The target is Xre, an HTH-type transcriptional regulator from Bacillaceae.

Target sequence: MSILAKRMRHIREIKGHSQTKVAHALGISNVQLSRYESSERKPDPDFIKNIADFYEVSTDYLLGIIDTYTHQHSDEIDKVLNDPELGLWFKDIKDSAPERQEELRQFWEFIKMKEKNRKPEDKQK

Starting antibody Fv, with its heavy chain (HC) and light chain (LC) each numbered sequentially from the first residue shown: VH: QVQLQQPGAELVMPGASVKLSCKASGYLFRSSSMHWVKQRPGEGLEWIGEIFLFNDRTNDNQKFKGKATLTVDKSSSTAYMQLSSLTSEDSAVYYCARESTGLGAGASIAYWGQGTSVTVSS VL: DIQMTQSPSSLSASLGGKVTITCKASQDIKKFLAWYQHKPGKGPRLLIHYADRLQPGIPSRFSGSGSGRDYSFSISNLEPVDIATYYCLQGQDNPTFGAGTKLELK

This is the structural model for those sequences.
Amino acid sequence: MSILAKRMRHIREIKGHSQTKVAHALGISNVQLSRYESSERKPDPDFIKNIADFYEVSTDYLLGIIDTYTHQHSDEIDKVLNDPELGLWFKDIKDSAPERQEELRQFWEFIKMKEKNRKPEDKQK
Amino acid sequence: QVQLQQPGAELVMPGASVKLSCKASGYLFRSSSMHWVKQRPGEGLEWIGEIFLFNDRTNDNQKFKGKATLTVDKSSSTAYMQLSSLTSEDSAVYYCARESTGLGAGASIAYWGQGTSVTVSS
Amino acid sequence: DIQMTQSPSSLSASLGGKVTITCKASQDIKKFLAWYQHKPGKGPRLLIHYADRLQPGIPSRFSGSGSGRDYSFSISNLEPVDIATYYCLQGQDNPTFGAGTKLELK
Repeated sequence: MSILAKRMRHIREIKGHSQTKVAHALGISNVQLSRYESSERKPDPDFIKNIADFYEVSTDYLLGIIDTYTHQHSDEIDKVLNDPELGLWFKDIKDSAPERQEELRQFWEFIKMKEKNRKPEDKQK
Repeated sequence: QVQLQQPGAELVMPGASVKLSCKASGYLFRSSSMHWVKQRPGEGLEWIGEIFLFNDRTNDNQKFKGKATLTVDKSSSTAYMQLSSLTSEDSAVYYCARESTGLGAGASIAYWGQGTSVTVSS
Repeated sequence: DIQMTQSPSSLSASLGGKVTITCKASQDIKKFLAWYQHKPGKGPRLLIHYADRLQPGIPSRFSGSGSGRDYSFSISNLEPVDIATYYCLQGQDNPTFGAGTKLELK
């Protein structure tokens, strides 16, 4: 499967959209979108630009030139990445598989729920 | 934090049209959409349609075809719904609502206006 | 359209108790399901998205579960502020709401 197809599916799943919703938004059929995301069909360059604009990601990300899928003008993420230790931790998470990233997010939510239930004198490990 | 501002009430004549506004504060993501939802007195919520901010395409509930027309003015961050040929069946509260597109959160209709109460007088 | 069958239509429960509301979809909705709280005079409030993910700021006594066509929503340790009508909404295709569940406290 091409990197383009993997990244199109990845960003759609991160944004939480069904294929049906994205197909409606872009004015294409569900079958067309499914074929793009499975590499059964290659989208033309105009469509690649169009979906990059839709998701607000760079065409370089979609084509595998860079690994960052964030919006090009997101200052908050840039500030986090300027922290040497926190930036390295985020890069490790960013480079992991999407399924792993989701598992880490769910685990973090679980930890936050445990922190709410702890006594005030409890300390971090 | 996104807020959606709607007028509180509209009183309109049967057969007329009304254009409801929904002003968003904050930045609107292109991969999200603005939804409109109807609730008649004593009834549940009913989805009217959505407009995609990317390209102004709409996805409409067939029940409201010819009744509701959705538009957006991106320069003012304001969505509109025009209801035409009003009857007593159109008397309801109408909500606008926007999807969230945060990292890892998944798309959901997260931000709701307080609703506009439309009354179609006899 | 995907139909959502929400049960029950109304509930009466005691403070501190637990209630469960269900929604059944007419077809697989792949966990694209949300739960809302709606109080008179206010817009609906999103509680749960993607079947089981709690929205930021929502108390942990709210929970959701399910997959495929069958979904559940629960409130534990009921409080007076939980008096509301609750709705499920599927987002796999054109959004459709359940009919709603009116919650009252005894």

Every structure, contact and change in binding described here is computed, not measured at the bench.

Would the HC A107G variant outcompete the running best, here the starting design, for the target?

Prediction: Yes, plausibly it would. A107 sits in CDR-H3, where its backbone hydrogen-bonds to the backbone of the target's K15 and its side chain rests against G16 and H17. Glycine keeps the K15 bond and gives up the other contacts. The contacts therefore don't explain the gain; perhaps the smaller residue simply fits better. G107 is carried forward.

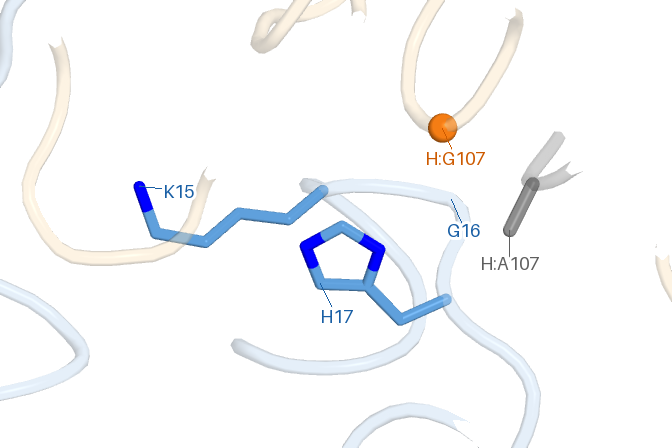
HC A107G in close-up, with the old side chain in gray, the new one in orange and the target's K15, G16 and H17 in blue. Here and below, any dashes link polar atoms that lie close in one sampled model; the text follows the consensus of the predictions, so the two can differ.

Is HC F52M an upgrade over the running best for binding?

Prediction: No, it's a downgrade. In CDR-H2, F52 lies against the target's K21, H24 and A25. Methionine keeps only A25 and adds F54, while HC R57 loses its contact with G27. A likely reason is that a flexible, non-aromatic chain replaces the flat ring poorly beside K21 and H24. The running best keeps F52.

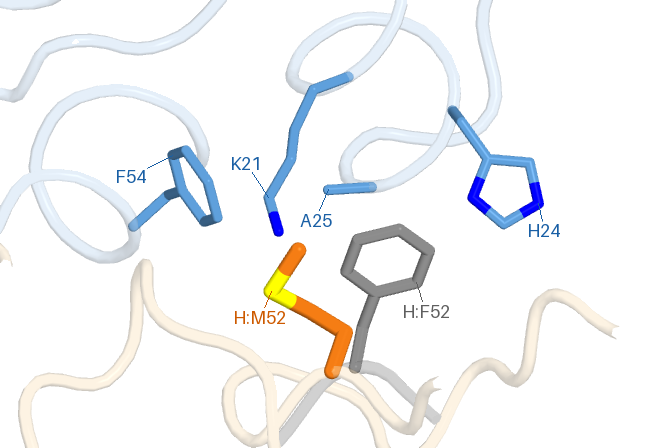
HC F52M in close-up, with the target's K21, H24, A25 and F54.

Determine whether the HC F52I + I109M variant retains, exceeds, or falls short of the binding of the running best.

Prediction: Falls short of it. Isoleucine at 52 holds on to the target's A25 but loses K21 and H24, and HC R57 again leaves G27. Position 109, in CDR-H3, has no lasting target contact with either residue. The shrunken contact at 52 is the likelier cause, though the two mutations are not tested apart. Neither is kept.

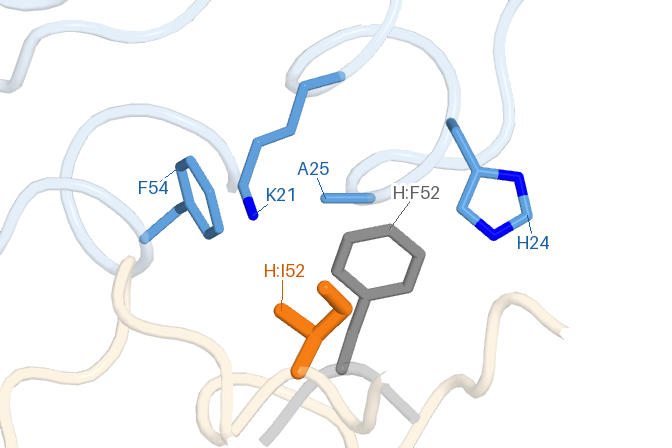
HC F52I in close-up, with the target's K21, H24, A25 and F54.

Would the HC F29S + G107N variant outcompete the running best for the target?

Prediction: Plausibly not; they look evenly matched. In CDR-H1, F29 leans on the target's H73 and S74, whereas S29 hydrogen-bonds to E56. In CDR-H3, N107 loses the backbone bond to K15 and only grazes G16 and H17. The pose shifts too. A polar contact gained and another lost may roughly cancel. The running best stays unchanged.

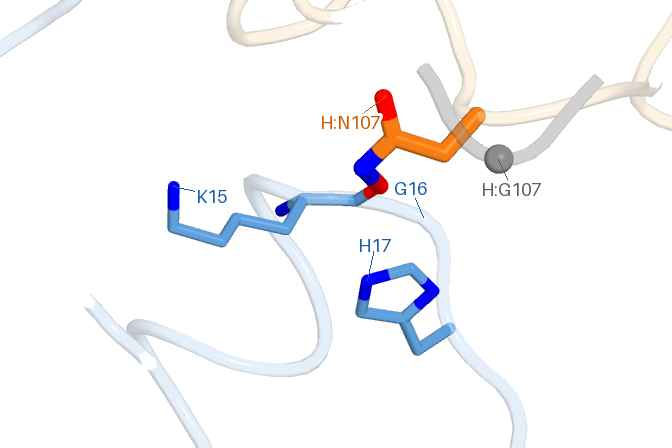
HC G107N in close-up, with the target's K15, G16 and H17.

Is HC R30L + LC D93R an upgrade over the running best for binding?

Prediction: No, it's a steep downgrade. HC R30, in CDR-H1, forms a salt bridge with the target's D53; L30 cannot, though its backbone bond to E56 and its contact with that residue survive. LC R93, in CDR-L3, still rests on T20, as D93 does. Elsewhere, HC F52 loses H24 and R57 loses G27, while the backbone of T58 gains a bond to H24. Losing a charge pair is a plausible reason, but LC 93 also reverses its charge, so the blame can't be assigned. Both mutations are dropped.

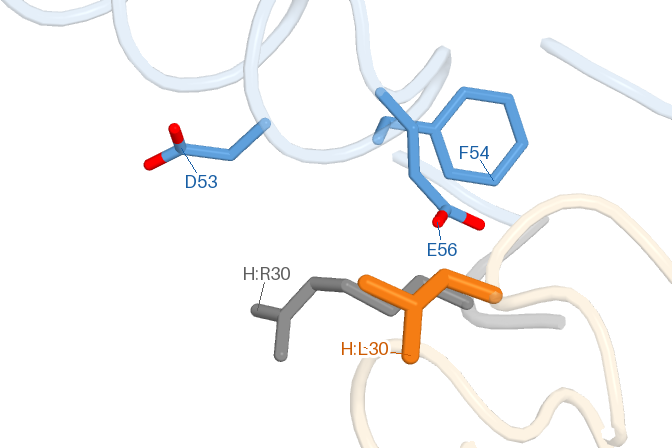
HC R30L in close-up, with the target's D53, F54 and E56.

Determine whether the HC S31L + E99V variant retains, exceeds, or falls short of the binding of the running best.

Prediction: Falls far short of it. In the running best, S31 (CDR-H1) bonds through its backbone to the target's H17 and F54 and touches K15 and F54, while E99 (CDR-H3) forms a salt bridge with K21. The mutant's modelled placement is too uncertain to compare contacts. What is certain is that valine has no charge to offer K21, which may contribute. The running best keeps S31 and E99.

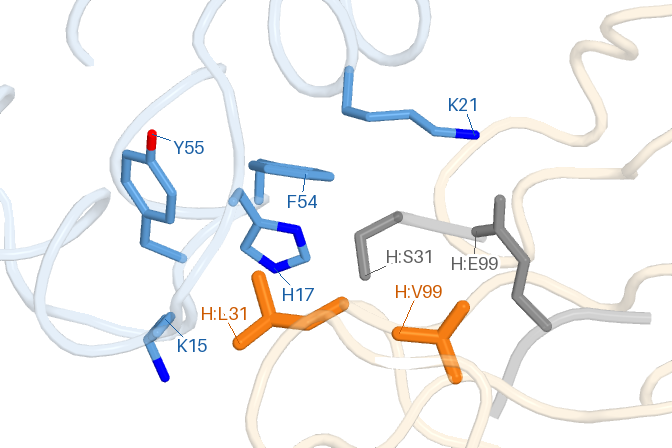
HC S31L and E99V in close-up, with the target's K15, H17, K21, F54 and Y55.

Would the HC A105L + G106Y variant outcompete the running best for the target?

Prediction: No, plausibly it would lose. Both positions are in CDR-H3. A105 has no lasting target contact, and L105 merely brushes the target's I14. G106 skims K15 and G16, and Y106 settles against G16. The pose shifts, perhaps because two much bulkier side chains need room. The added contact doesn't pay off, and the pair is set aside.

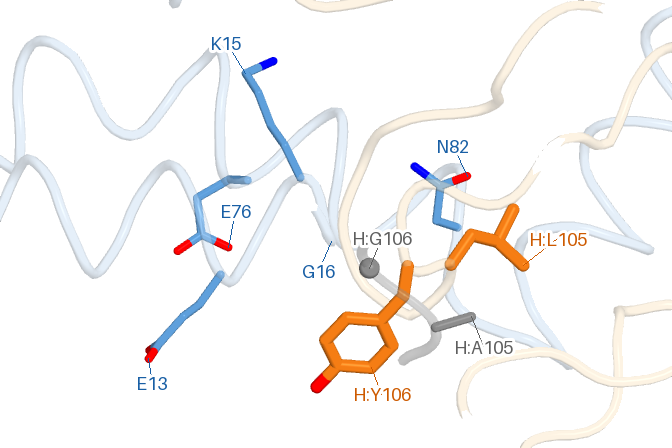
HC A105L and G106Y in close-up, with the target's E13, K15, G16, E76 and N82.

Is HC F29S + S108A an upgrade over the running best for binding?

Prediction: Yes, it's an upgrade. F29 gives up its contact with the target's H73 and S74, and S29 makes only light contact with K15 and E56. Position 108, in CDR-H3, has no lasting target contact before or after. Nearby, HC S31 gains a hydrogen bond to H17, which may help. Since the two mutations arrive together, neither earns the credit alone. Both are carried forward.

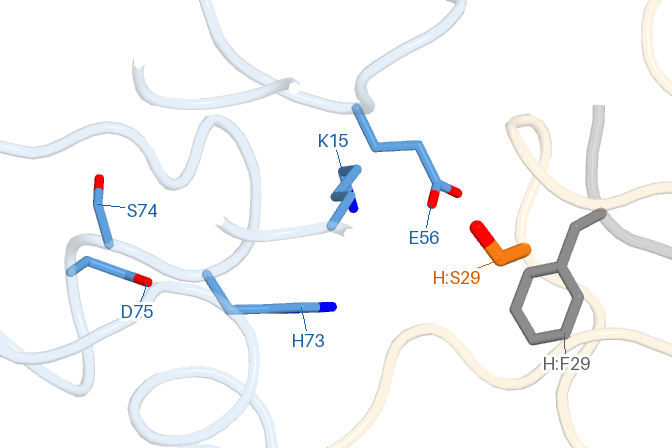
HC F29S in close-up, with the target's K15, E56, H73, S74 and D75.

Determine whether the HC S33P + N55F variant retains, exceeds, or falls short of the binding of the running best.

Prediction: Falls short of it. S33 (CDR-H1) hydrogen-bonds to the target's K21, and the side chain of N55 (CDR-H2) bonds to the backbone of A25. Proline and phenylalanine have no side-chain group to replace those bonds, a likely reason for the loss. F55 does rest on F54, but the pose shifts, HC S31 loses its bonds to H17 and HC F52 leaves K21 for F54. HC R57 now bonds to the backbone of A25. The running best is unchanged.

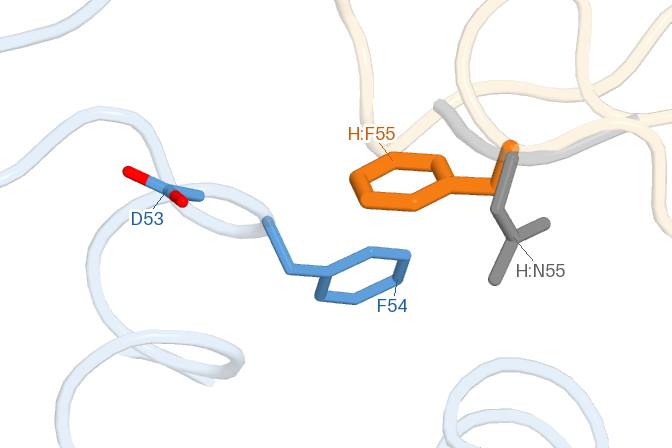
HC N55F in close-up, the old binder laid onto the new pose, with the target's D53 and F54.

Would the LC N94S variant outcompete the running best for the target?

Prediction: Yes, plausibly it would. Position 94, in CDR-L3, only grazes the target's H24 with either residue. The listed change is next door, where LC D93 gains a hydrogen bond to H24 as the pose shifts. That bond may account for the gain. S94 is carried forward.

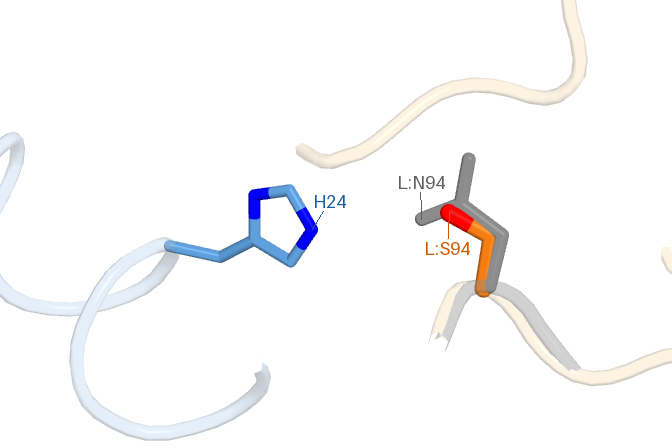
LC N94S in close-up, the old binder laid onto the new pose, with the target's H24.

Is HC E99N + LC F32Y an upgrade over the running best for binding?

Prediction: No, it's a downgrade. HC E99 forms a salt bridge with the target's K21; N99, which is uncharged, just skims it. LC Y32, in CDR-L1, keeps F32's contact with H17 and S18 and adds a side-chain bond to the backbone of H17. The lost charge pair is the likelier culprit, but the mutations are paired and the pose shifts. Neither is kept.

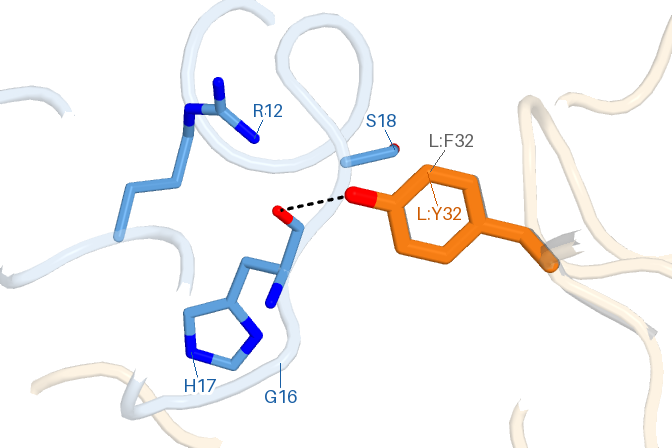
LC F32Y in close-up, the old binder laid onto the new pose, with the target's R12, G16, H17 and S18.

Determine whether the LC G91D variant retains, exceeds, or falls short of the binding of the running best.

Prediction: Retains it. Position 91, in CDR-L3, lightly touches the target's S18 with glycine or aspartate alike. The pose shifts, but so marginal a contact probably leaves the side chain little influence. The running best keeps G91.

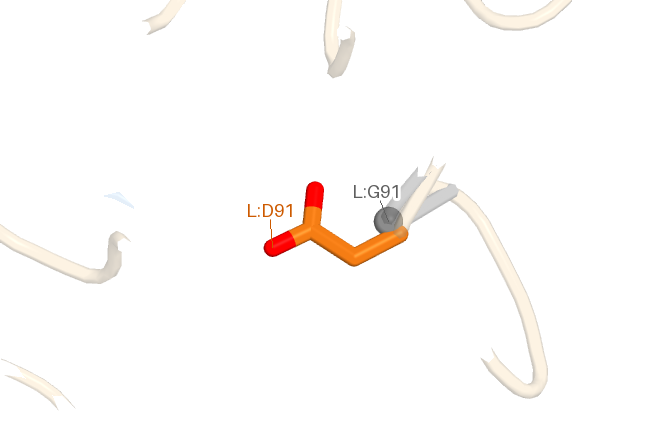
LC G91D in close-up, the old binder laid onto the new pose, with no target residue near enough to be drawn.

Would the HC G107E variant outcompete the running best for the target?

Prediction: No, plausibly it would lose, even though it gains contacts. E107 moves the backbone bond from the target's K15 to G16, touches G16, H17 and K21, bonds through its side chain to the backbone of S18 and forms a salt bridge with K21. HC E50 and E99 already pair with K21 in the running best, so a third acid there may be more repulsive than useful. G107 stays.

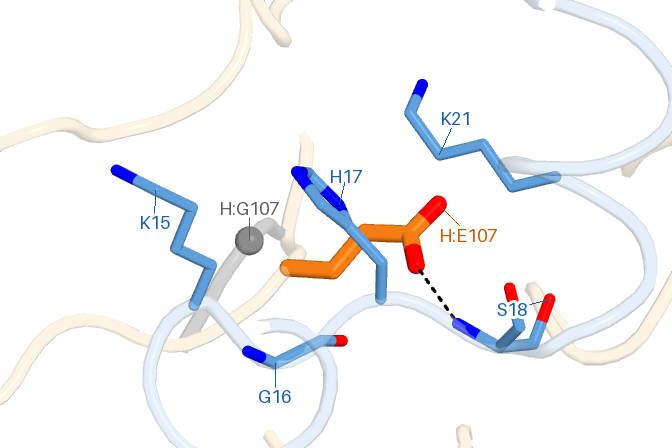
HC G107E in close-up, the old binder laid onto the new pose, with the target's K15, G16, H17, S18 and K21.

Is LC G91T an upgrade over the running best for binding?

Prediction: No, it's a sideways move. Threonine, like glycine, makes only slight contact with the target's S18, and the pose shifts. With so little contact to change, an even result is unsurprising. The running best is unchanged.

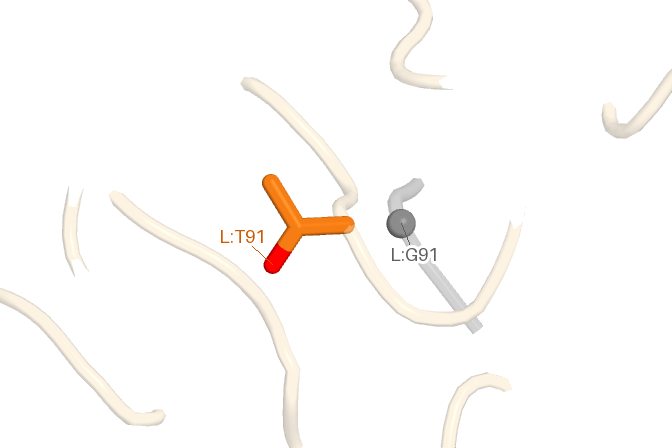
LC G91T in close-up, with no target residue near enough to be drawn.

Determine whether the LC F32N variant retains, exceeds, or falls short of the binding of the running best.

Prediction: Falls short of it. F32 rests against the target's H17 and S18; N32 holds no lasting contact. The pose shifts and HC G107 loses its backbone bond to K15. Asparagine is smaller, polar and not aromatic, so it probably can't fill the ring's place. F32 stays.

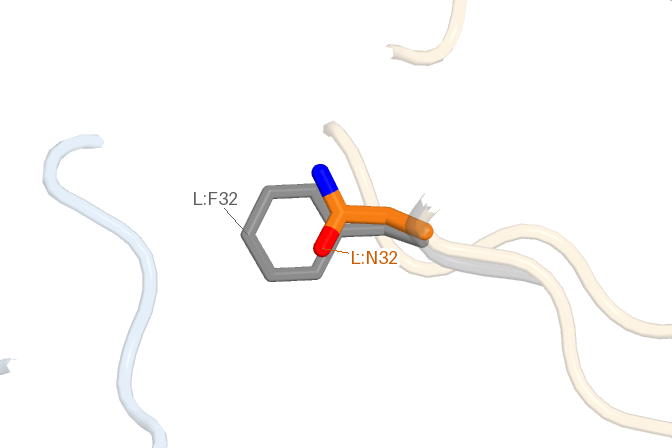
LC F32N in close-up, the old binder laid onto the new pose, with no target residue near enough to be drawn.

Would the HC N59Y + L103I variant outcompete the running best for the target?

Prediction: No, plausibly it would lose. Y59, in CDR-H2, still lies against the target's H24, as N59 does. In CDR-H3, I103 trades L103's contact with Y69 for one with I14. The pose shifts: HC Y27 reaches H73, HC S31 swaps its H17 hydrogen bond for contacts with K15, and LC D93 loses its bond to H24. Those lost polar contacts may matter, but the paired test can't say which mutation is responsible. Neither is kept.

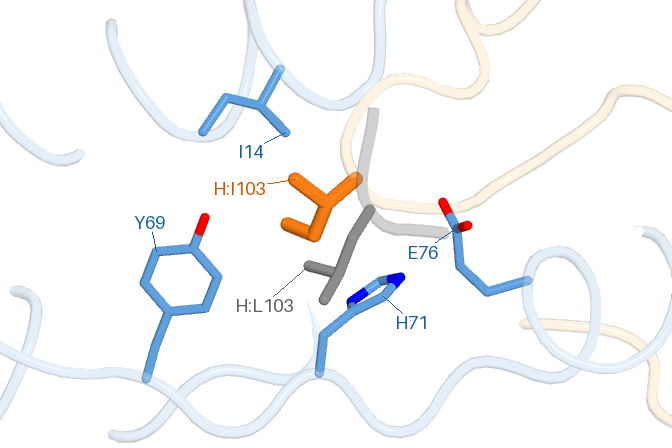
HC L103I in close-up, the old binder laid onto the new pose, with the target's I14, Y69, H71 and E76.

Is HC S29M + S31N an upgrade over the running best for binding?

Prediction: No, it's a downgrade. M29 only skims the target's E56. N31 still touches F54 but loses S31's bonds to H17. As the pose shifts, HC Y27 loses its bond to E56 and R57 its bond to the backbone of H24, while HC R30 gains a salt bridge with D53 but leaves E56. The lost hydrogen bonds probably outweigh that gain, though the two mutations aren't separated. The running best stands.

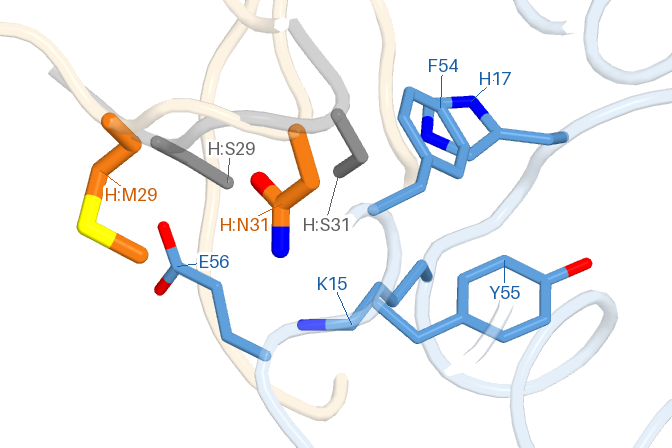
HC S29M and S31N in close-up, with the target's K15, H17, F54, Y55 and E56.

The overall best is therefore the mutant that combines HC F29S, A107G and S108A with LC N94S. It is predicted to bind far better than the start, with moderate confidence in its modelled interface.

Final design: VH: QVQLQQPGAELVMPGASVKLSCKASGYLSRSSSMHWVKQRPGEGLEWIGEIFLFNDRTNDNQKFKGKATLTVDKSSSTAYMQLSSLTSEDSAVYYCARESTGLGAGGAIAYWGQGTSVTVSS VL: DIQMTQSPSSLSASLGGKVTITCKASQDIKKFLAWYQHKPGKGPRLLIHYADRLQPGIPSRFSGSGSGRDYSFSISNLEPVDIATYYCLQGQDSPTFGAGTKLELK

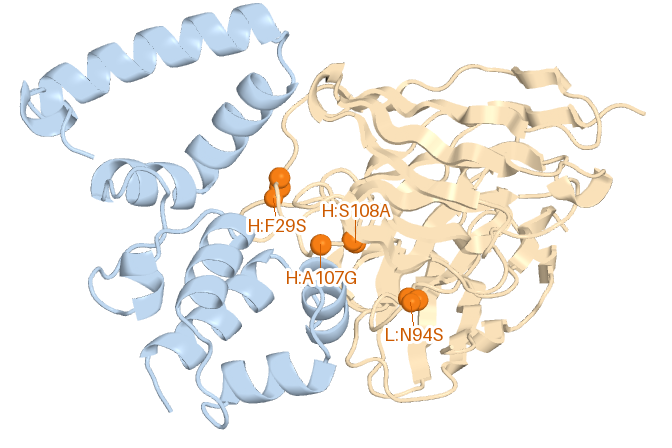
The whole final complex, with the target in pale blue, the binder in pale orange and the side chains that differ from the start as orange spheres.

What does this target want from a binder? The predictions favor acids facing the target's K21, at HC E50 and E99. Both E99 replacements lose, though always with a partner mutation, and a third acid at 107 does not help. HC 52 favors phenylalanine against K21, H24 and A25; methionine alone loses, and isoleucine loses in a pair. LC 32 favors an aromatic ring against H17 and S18: asparagine alone loses, while tyrosine remains unresolved.

Small residues suit HC 107, where glycine beats alanine and glutamate loses. Small, polar serine is favored at HC 31, near H17, and appears acceptable at HC 29, though both were tested only in combinations. Hydrogen-bonding side chains at HC S33 and N55, and the positive charge of HC R30 near D53 and E56, look worth keeping, with the same caution. Serine at LC 94 is favored beside D93, which bonds to H24. LC 91 tolerates change.

The predictions advise against bulk at HC 105 and 106, and against trading polar or charged contacts for greasy ones. They also warn that more contacts need not mean stronger predicted binding.